How does a small protein grip a surface made of exposed hydrophobic side chains, scattered charges and the open edge of a β-strand? Each calls for different chemistry: nonpolar packing, complementary charge or a well-placed hydrogen bond. That was the problem posed by this site on a DUF1579 family protein from Variovorax.

The target sequence: MRTLAVAGLLSFLQFGAQAQPVLVGQWKSDAVRTIQFNKERARLDDKKLEFLSQLMGKMTVTFTEDLVAYDMPDGNMRFGGGQTHWFQGFKETHPYSQIGHTRNTVAVRSTTPVSGNDSITVYNFEDANTMWVYLGGADNGFPEEHLREYFIRMR

The starting design, a 90-residue minibinder: MKKRRKLKPFQEYVLEQLKKAKSFTEIGLILVEALDILEEIIEEDDEFEEGEIEVYEIEYVQPSGYVITFEAEVKDGEIIQAVWRIRKEE

Modelled complex:
């Protein structure tokens, strides 16, 4: 993801346009689109794909002009031969800063929920109501799994 | 808890991956991978005692205060139960 993030930032600088996608709003994880993409394009084994199919579609992300709020409900999952996995949900609100944009991307620096790390996320817009982020890449421990999570605007 | 051979490199690997995770989903994928690695370790290990349940566990406290736990119960060379939890402590 390092190269893509740099390329995205360079694209912001290169075009200098004021037009940008509207990030402000409420967004919901889109399980159908996410699983469809990753099944077709990512190099996931069956166990990881089964895991994603049970996790996606649950989280809500809300952007205001200066805050990002995450809402993930509690959950249980079964995969890989019936092992049970439980997680406590989370609700976290953090300030964010926009560090760049293009006509179809917005780069954001903020605190990552649960882990608490300061990181850069590039939101990629397919249209005004559909965006996606990379879940992993060369810098995140899964260099061969070009995973995306799609989000659809709820309002 | 009877034997923990070959667990330190496994635990260290998983902990290093968890430190690098940027999202909740990545944490889950790391734990799914941890199950695969543990299965391989157990398959290659012939030192288990028949009929005994061995417990393999990892705990990682995030800077955020969330605690990630992974527990696997192994009997007769097979994982019979695995649970991971992500919870917040105050």
């Amino acid at each position: 993801m390092r190269t893509l993030a740099v390329a995205g930032l360079l694209s912001f600088l290169q075009f200098g346009a004021q037009a940008q996608p509207v990030l402000v709003g409420q967004w919901k994880s889109d399980a159908v689109r996410t699983i469809q993409f990753n099944k077709e394009r990512a190099r996931l084994d069956d166990k990881k794909l089964e895991f994603l199919s049970q996790l996606m579609g649950k989280m809500t992300v809300t952007f205001t002009e200066d805050l990002v709020a995450y809402d993930m409900p509690d959950g249980n999952m079964r995969f890989g031969g019936g092992q049970t996995h439980w997680f406590q949900g989370f609700k976290e609100t953090h300030p964010y800063s926009q560090i760049g944009h293009t006509r179809n991307t917005v780069a954001v620096r903020s605190t990552t929920p649960v882990s608490g790390n300061d990181s850069i996320t590039v939101y990629n817009f397919e249209d005004a109501n559909t965006m996606w982020v990379y879940l992993g890449g060369a810098d995140n421990g899964f260099p061969e799994e070009h995973l995306r999570e799609y989000f659809i605007r709820m309002r | 808890m009877k034997k923990r051979r070959k667990l330190k490199p496994f635990q260290e690997y998983v902990l290093e991956q968890l430190k690098k995770a940027k999202s909740f989903t990545e944490i889950g994928l790391i734990l799914v991978e941890a199950l695969d690695i543990l299965e391989e370790i157990i398959e290659e290990d012939d030192e288990f005692e028949e009929g005994e349940i061995e417990v393999y566990e990892i705990e990682y406290v995030q800077p955020s205060g969330y605690v990630i736990t992974f527990e696997a119960e192994v009997k007769d060379g097979e994982i019979i139960q695995a649970v991971w939890r992500i919870r917040k402590e105050e």

The binder laid its second helix across a hydrophobic patch on the target and paired its fourth strand with the target's strand around Trp86. All structures and outcomes here were computed, with each sequence change judged from a predicted interface and nothing measured. Each candidate was built on the incumbent, the best design up to that point.

## Candidate 1: F24M + Y66R

The binder's Phe24, in helix 2, rested against target Leu55, Met72, Phe87 and Phe90, while its Tyr66, in strand 3, lay on target Phe90 and Val114. The modelled interaction lost strength against the starting design.

Met24 kept most of the old contacts but missed Met72. Arg66 traded its packing for a salt bridge with target Glu92, and binder Ser64 lost its hydrogen bond to the Val114 backbone. An exposed ion pair may have been poor compensation, though either replacement could have been responsible.

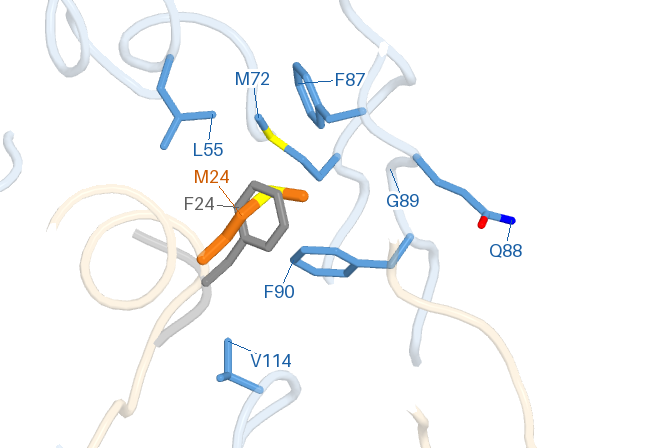
F24M near target Leu55, Met72, Phe87 and Phe90, with the old side chain gray, the new one orange and target residues blue. The close-ups each come from a single predicted structure, whose polar contacts are dashed; the text goes by what most predictions agree on, which may be fewer bonds.

## Candidate 2: I27V + L29V

Both replacements shortened side chains in helix 2. Ile27 only grazed target Val114, whereas Leu29 sat among target Lys48, Phe51, Leu52 and Phe142. The variant was a weaker predicted hit than the incumbent.

It could not be placed on the target with confidence. Valine has less reach than leucine and favors helices less, so position 29 was a plausible but unproven culprit.

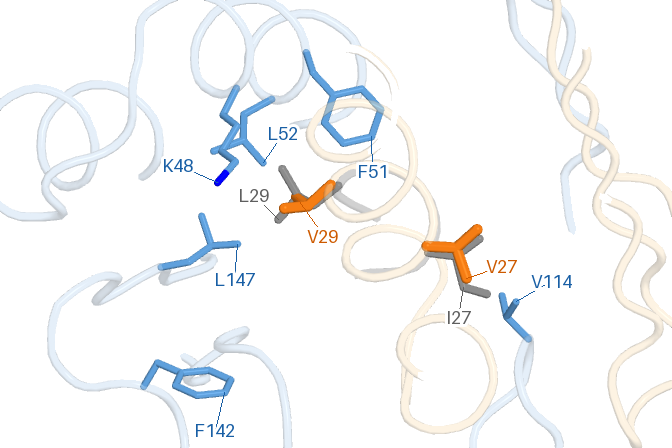
L29V and I27V with target Lys48, Phe51, Leu52, Val114 and Phe142.

## Candidate 3: L29E + R85A

Here Leu29, with its largely nonpolar target neighbors, became an acid, and strand 4 lost Arg85, which leaned on target Trp86. The pair seemed to diminish predicted affinity sharply.

No reliable binding arrangement emerged. Burying a carboxylate between phenylalanines is costly, and alanine could hardly cover a tryptophan, so both replacements were suspect.

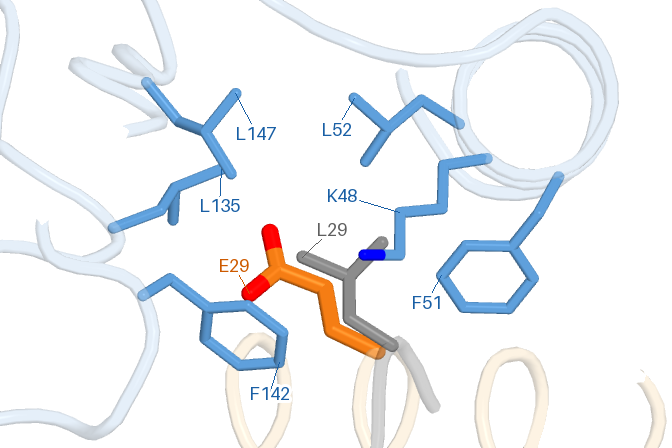
L29E, overlaid on the earlier design's pose, among target Lys48, Phe51, Leu52 and Phe142.

## Candidate 4: Y13K + V32L

Tyr13, in helix 1, had no lasting contact with the target. Val32, in helix 2, touched target Lys47, Lys48, Phe51 and Phe79. With these replacements the modelled complex was tighter, and it became the incumbent.

Lys13 also stayed clear of the target, and Leu32 kept valine's partners. Binder Leu31, Phe70 and Ala82 now gathered on target Phe79, although binder Glu39 lost its salt bridge to Lys47. Leucine may have filled the space better, but its effect was not separated from that of Y13K.

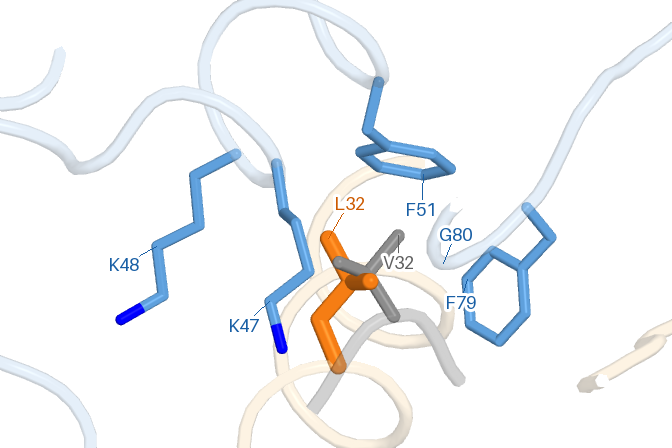
V32L beside target Lys47, Lys48, Phe51 and Phe79.

## Candidate 5: L32Q + S64A

Leu32 lay between the target's lysines and phenylalanines, while the binder's loop residue Ser64 hydrogen-bonded to the backbone of target Val114 and Ser115. The variant was predicted to perform worse than the incumbent.

Gln32 held on to Phe79 alone, and Ala64 merely brushed the target loop. New contacts elsewhere, including a hydrogen bond from binder Tyr66 to target Glu92, apparently could not offset the lost packing and backbone bonds.

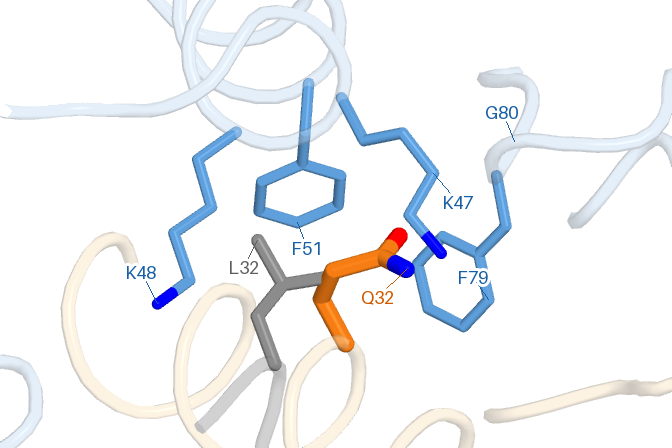
L32Q with target Lys47, Lys48, Phe51 and Phe79.

## Candidate 6: A21I + A82L

Two binder alanines grew larger. Ala21, in a loop, skimmed target Ser115 and Asn117, and Ala82, in strand 4, touched target Phe79. The computed interaction lost a great deal of strength against the incumbent.

The prediction settled on no trustworthy pose. One or both side chains may have been too bulky for the space available.

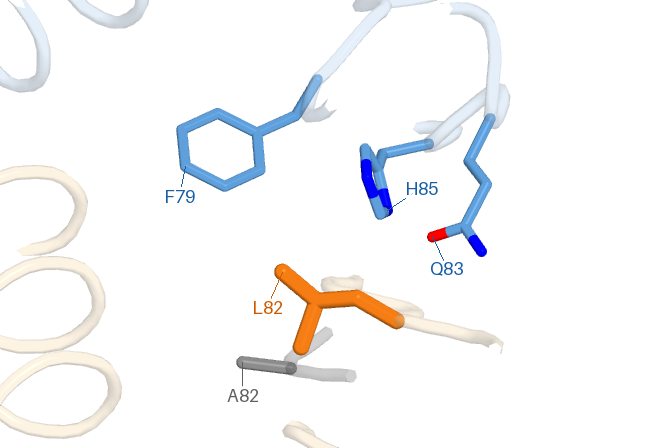
A82L near target Phe79, Gln83 and His85.

## Candidate 7: L32A

This lone replacement trimmed the leucine that touched target Lys47, Lys48, Phe51 and Phe79 to a methyl group. The result was a far weaker predicted hit than the incumbent.

The binder no longer docked convincingly. Because alanine suits helices well, the likely cause was lost nonpolar bulk. Leu32 appeared to be an anchor, bridging the aromatic rings and the lysines' hydrocarbon stems.

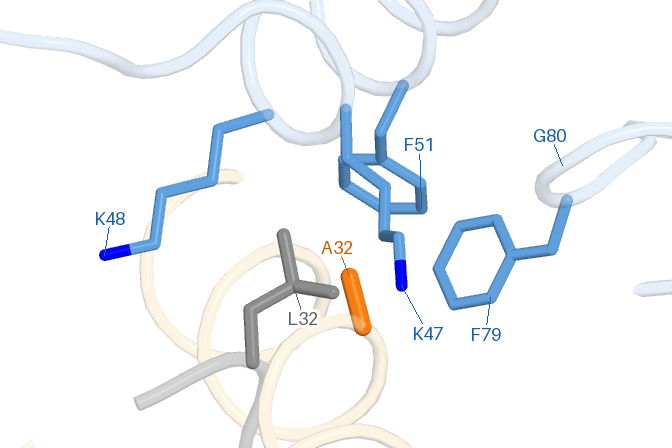
L32A facing target Lys47, Lys48, Phe51 and Phe79.

## Candidate 8: Q81D

Gln81, in the binder's strand 4, made only glancing contact with target Gly82 and Gln83. Q81D seemed to enhance predicted affinity and was carried forward.

Asp81 hydrogen-bonded to target His85 and to the backbone of Gln83, and nestled against both residues. Binder Trp84 gave up a backbone hydrogen bond to His85. The short carboxylate probably put its oxygens within reach of the target's donors with little flexibility to sacrifice.

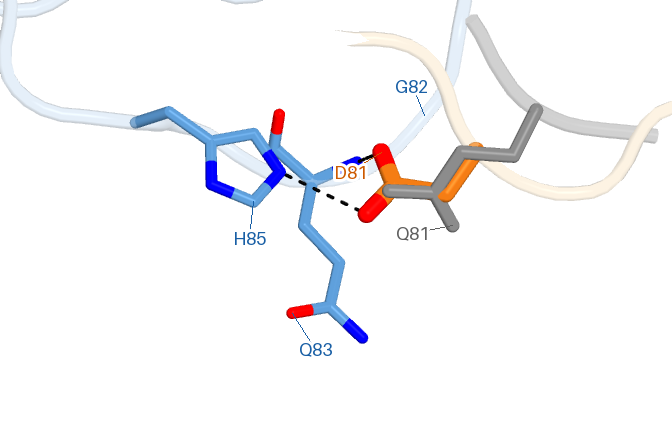
Q81D next to target Gly82, Gln83 and His85.

## Candidate 9: Q17T + L31V

Gln17, in helix 1, just reached target Asn140, and Leu31, in helix 2, pressed on target Phe79. When both were replaced, the predicted complex was weaker.

Thr17 remained marginal, while Val31 had no consistent target contact. A new salt bridge from binder Asp36 to target Lys48 did not rescue the design. Less cover for Phe79 could explain this, as could putting β-branched residues into helices.

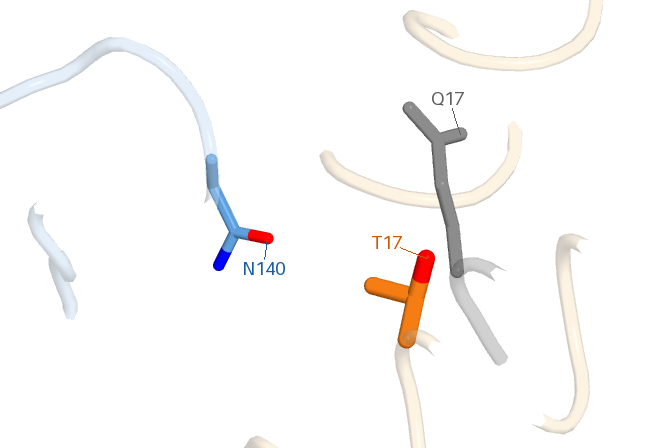
Q17T alongside target Asn140.

## Candidate 10: L31I + Q62H

Leu31, a partner of target Phe79, became its isomer, and strand 2's Gln62, which rested on target Ser115, became histidine. In the model, this variant performed worse than the incumbent.

Ile31 still reached Phe79. His62 touched Ser115 and Gly116 and hydrogen-bonded to the Ser115 backbone, while binder Ser64 lost its own bond there. These contacts did not clearly explain the decline.

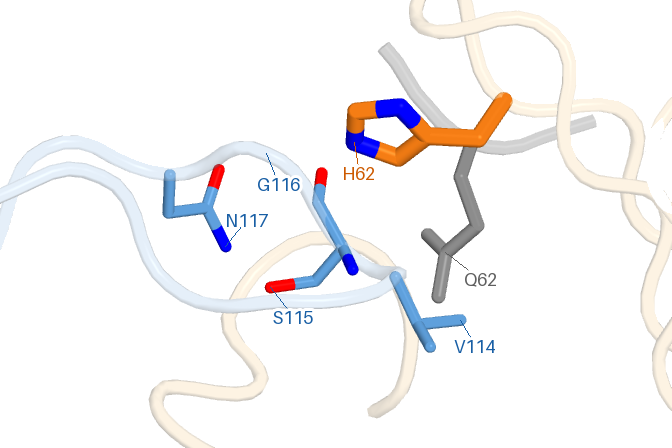
Q62H by the target's Val114, Ser115, Gly116 and Asn117.

## Candidate 11: F24N

In the incumbent, Phe24 sat against target Leu55, Met72 and Phe90. With a small polar amide in its place, the predicted interaction kept about the same strength, and the incumbent stayed.

Asn24 left those partners for target Val114. Meanwhile binder Leu29 picked up target Leu147, and binder Trp84 picked up Phe87, perhaps compensating. A well-packed ring thus appeared dispensable, which also cautioned against blaming F24M for candidate 1.

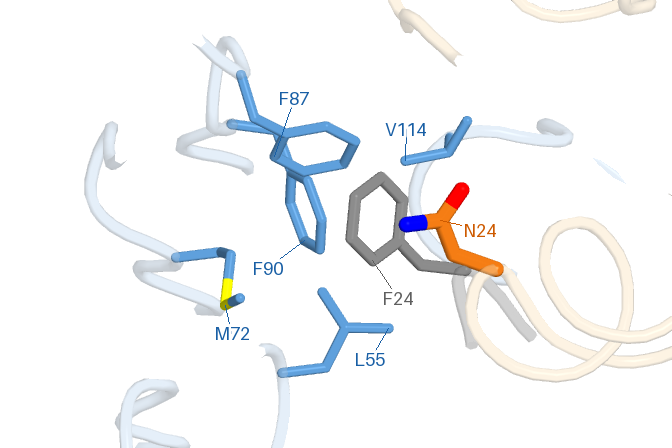
F24N amid target Leu55, Met72, Phe87, Phe90 and Val114.

## Candidate 12: K20Y + E33V

Lys20, in helix 1, lightly touched target Asp139 and Asn140. Glu33, in helix 2, lay against target Lys48 and Phe142 and formed a salt bridge with the lysine. The variant was a comparable predicted hit and was not adopted.

Tyr20 found no stable partner, and Val33 only skirted Lys48 and Asn140. The lost salt bridge may have been worth little, as is common where water competes for the charges.

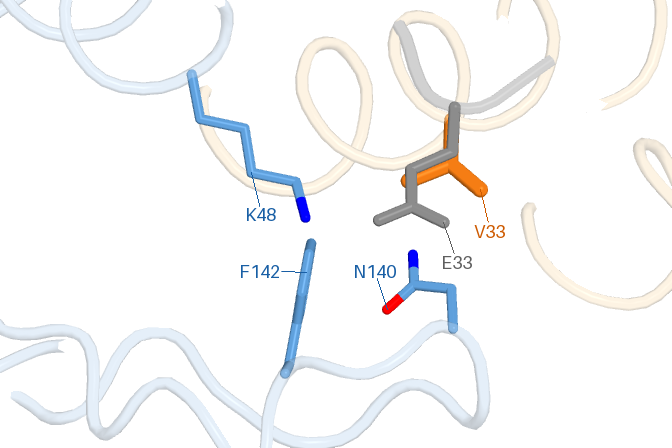
E33V near target Lys48, Asn140 and Phe142.

## Candidate 13: Q62T + A82V

Gln62 leaned on target Ser115, and Ala82 by now made only faint contact with target Phe79 and His85. Together the replacements seemed to enhance computed affinity, giving a new incumbent.

Thr62 packed against target Val114 and Ser115 and hydrogen-bonded to the Val114 backbone. Val82 settled on Phe79, and binder Thr25 gained target Phe51 and Leu55. Both new residues are β-branched and favor strands, so either could have helped by steadying the sheet as well as through contact.

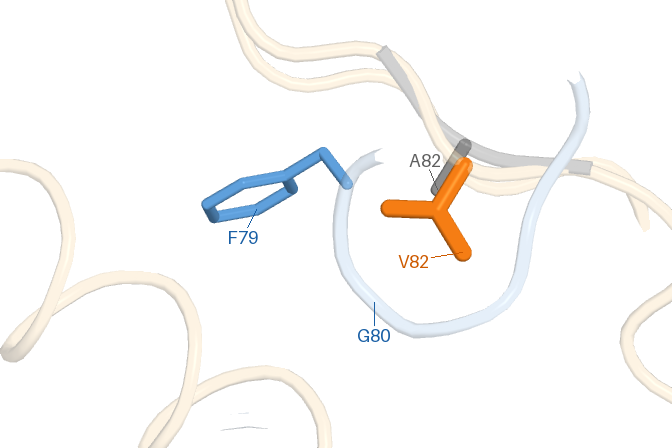
A82V beside target Phe79 and Gly80.

## Candidate 14: T62Q + V82S

Thr62, bonded to the target's Val114 backbone, returned to glutamine, and Val82, resting on target Phe79, became serine. With this pair introduced, the modelled complex was much weaker.

Gln62 retained only Ser115, and Ser82 left Phe79 to graze target Gln83 and His85. A small hydroxyl group probably made a poor partner for the ring, but the simultaneous loss of the threonine's hydrogen bond left the blame unresolved.

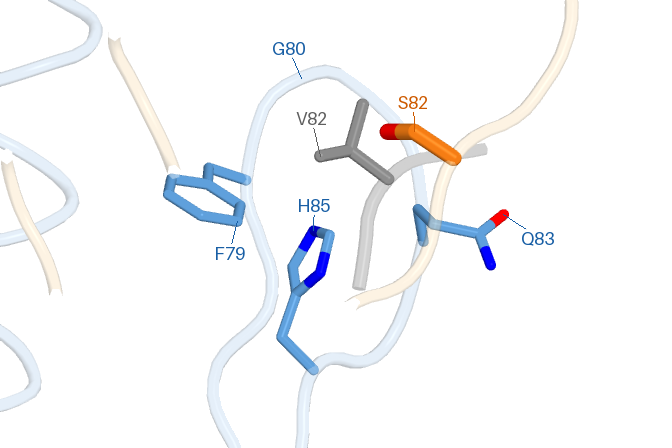
V82S with target Phe79, Gly80, Gln83 and His85.

## Candidate 15: D81Q

Asp81, hydrogen-bonded to target His85 and the Gln83 backbone, reverted to glutamine. The variant was predicted to perform worse than the incumbent.

Gln81 kept the Gln83 contacts but lost the bond to His85. Some helix 2 packing also disappeared. Tested alone in both directions, aspartate came out ahead each time, plausibly because it engaged the histidine.

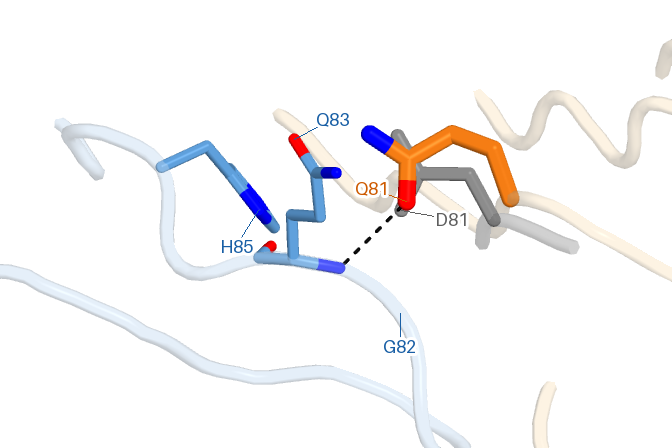
D81Q near target Gly82, Gln83 and His85.

## Candidate 16: Q17A + I86V

Gln17 sat at the fringe of target Asn140, while Ile86, in strand 4, packed against target Phe87, Gln88 and Val114. The computed interaction roughly kept the incumbent's strength, so neither replacement was retained.

Ala17 met target Asn140 and Phe142, and binder Lys13 and Lys20 also made contacts in that region. Val86 only brushed Gln88 and Val114. Gains along helix 1 may have balanced the losses on the strand.

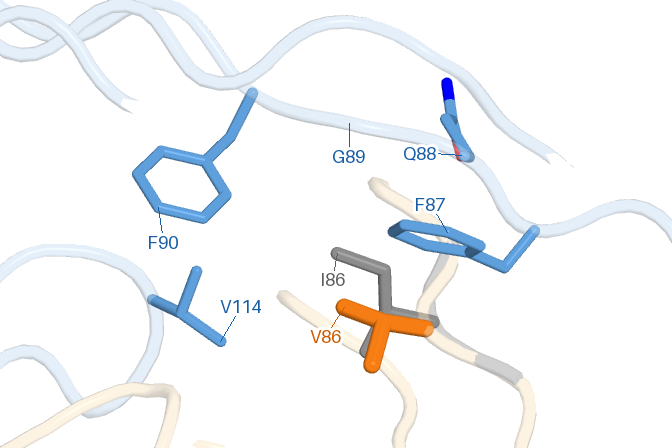
I86V opposite target Phe87, Gln88, Phe90 and Val114.

## What this target wants

The best design was candidate 13, carrying Y13K + V32L + Q62T + Q81D + A82V. It had a confidently modelled interface and was predicted to bind far better than the start.

Its sequence: MKKRRKLKPFQEKVLEQLKKAKSFTEIGLILLEALDILEEIIEEDDEFEEGEIEVYEIEYVTPSGYVITFEAEVKDGEIIDVVWRIRKEE

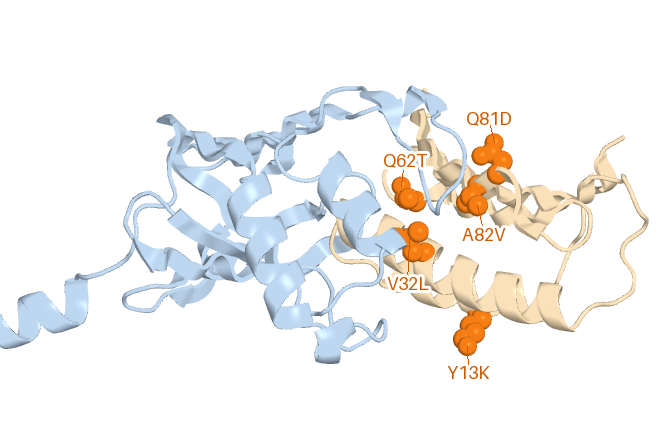
The final complex, with the target pale blue, the binder pale orange and side chains that differ from the start as orange spheres.

The predictions favored nonpolar cover for target Phe51 and Phe79. Leucine at binder position 32 had the clearest support, and paired replacements pointed to leucines at 29 and 31 and valine at 82. Binder Trp84 also packed on both rings, though it was never varied.

Around that core, the models preferred short polar side chains with definite partners: Asp81 for target His85 and, less certainly, Thr62 and Ser64 for the Val114 backbone. The ring at binder position 24 and the salt bridge from 33 appeared negotiable.

The predictions argued most firmly against alanine at 32 and, more mildly, against glutamine at 81. Paired replacements also warned against glutamine at 32, valine or glutamate at 29, β-branched residues at 31, and leucine or serine at 82.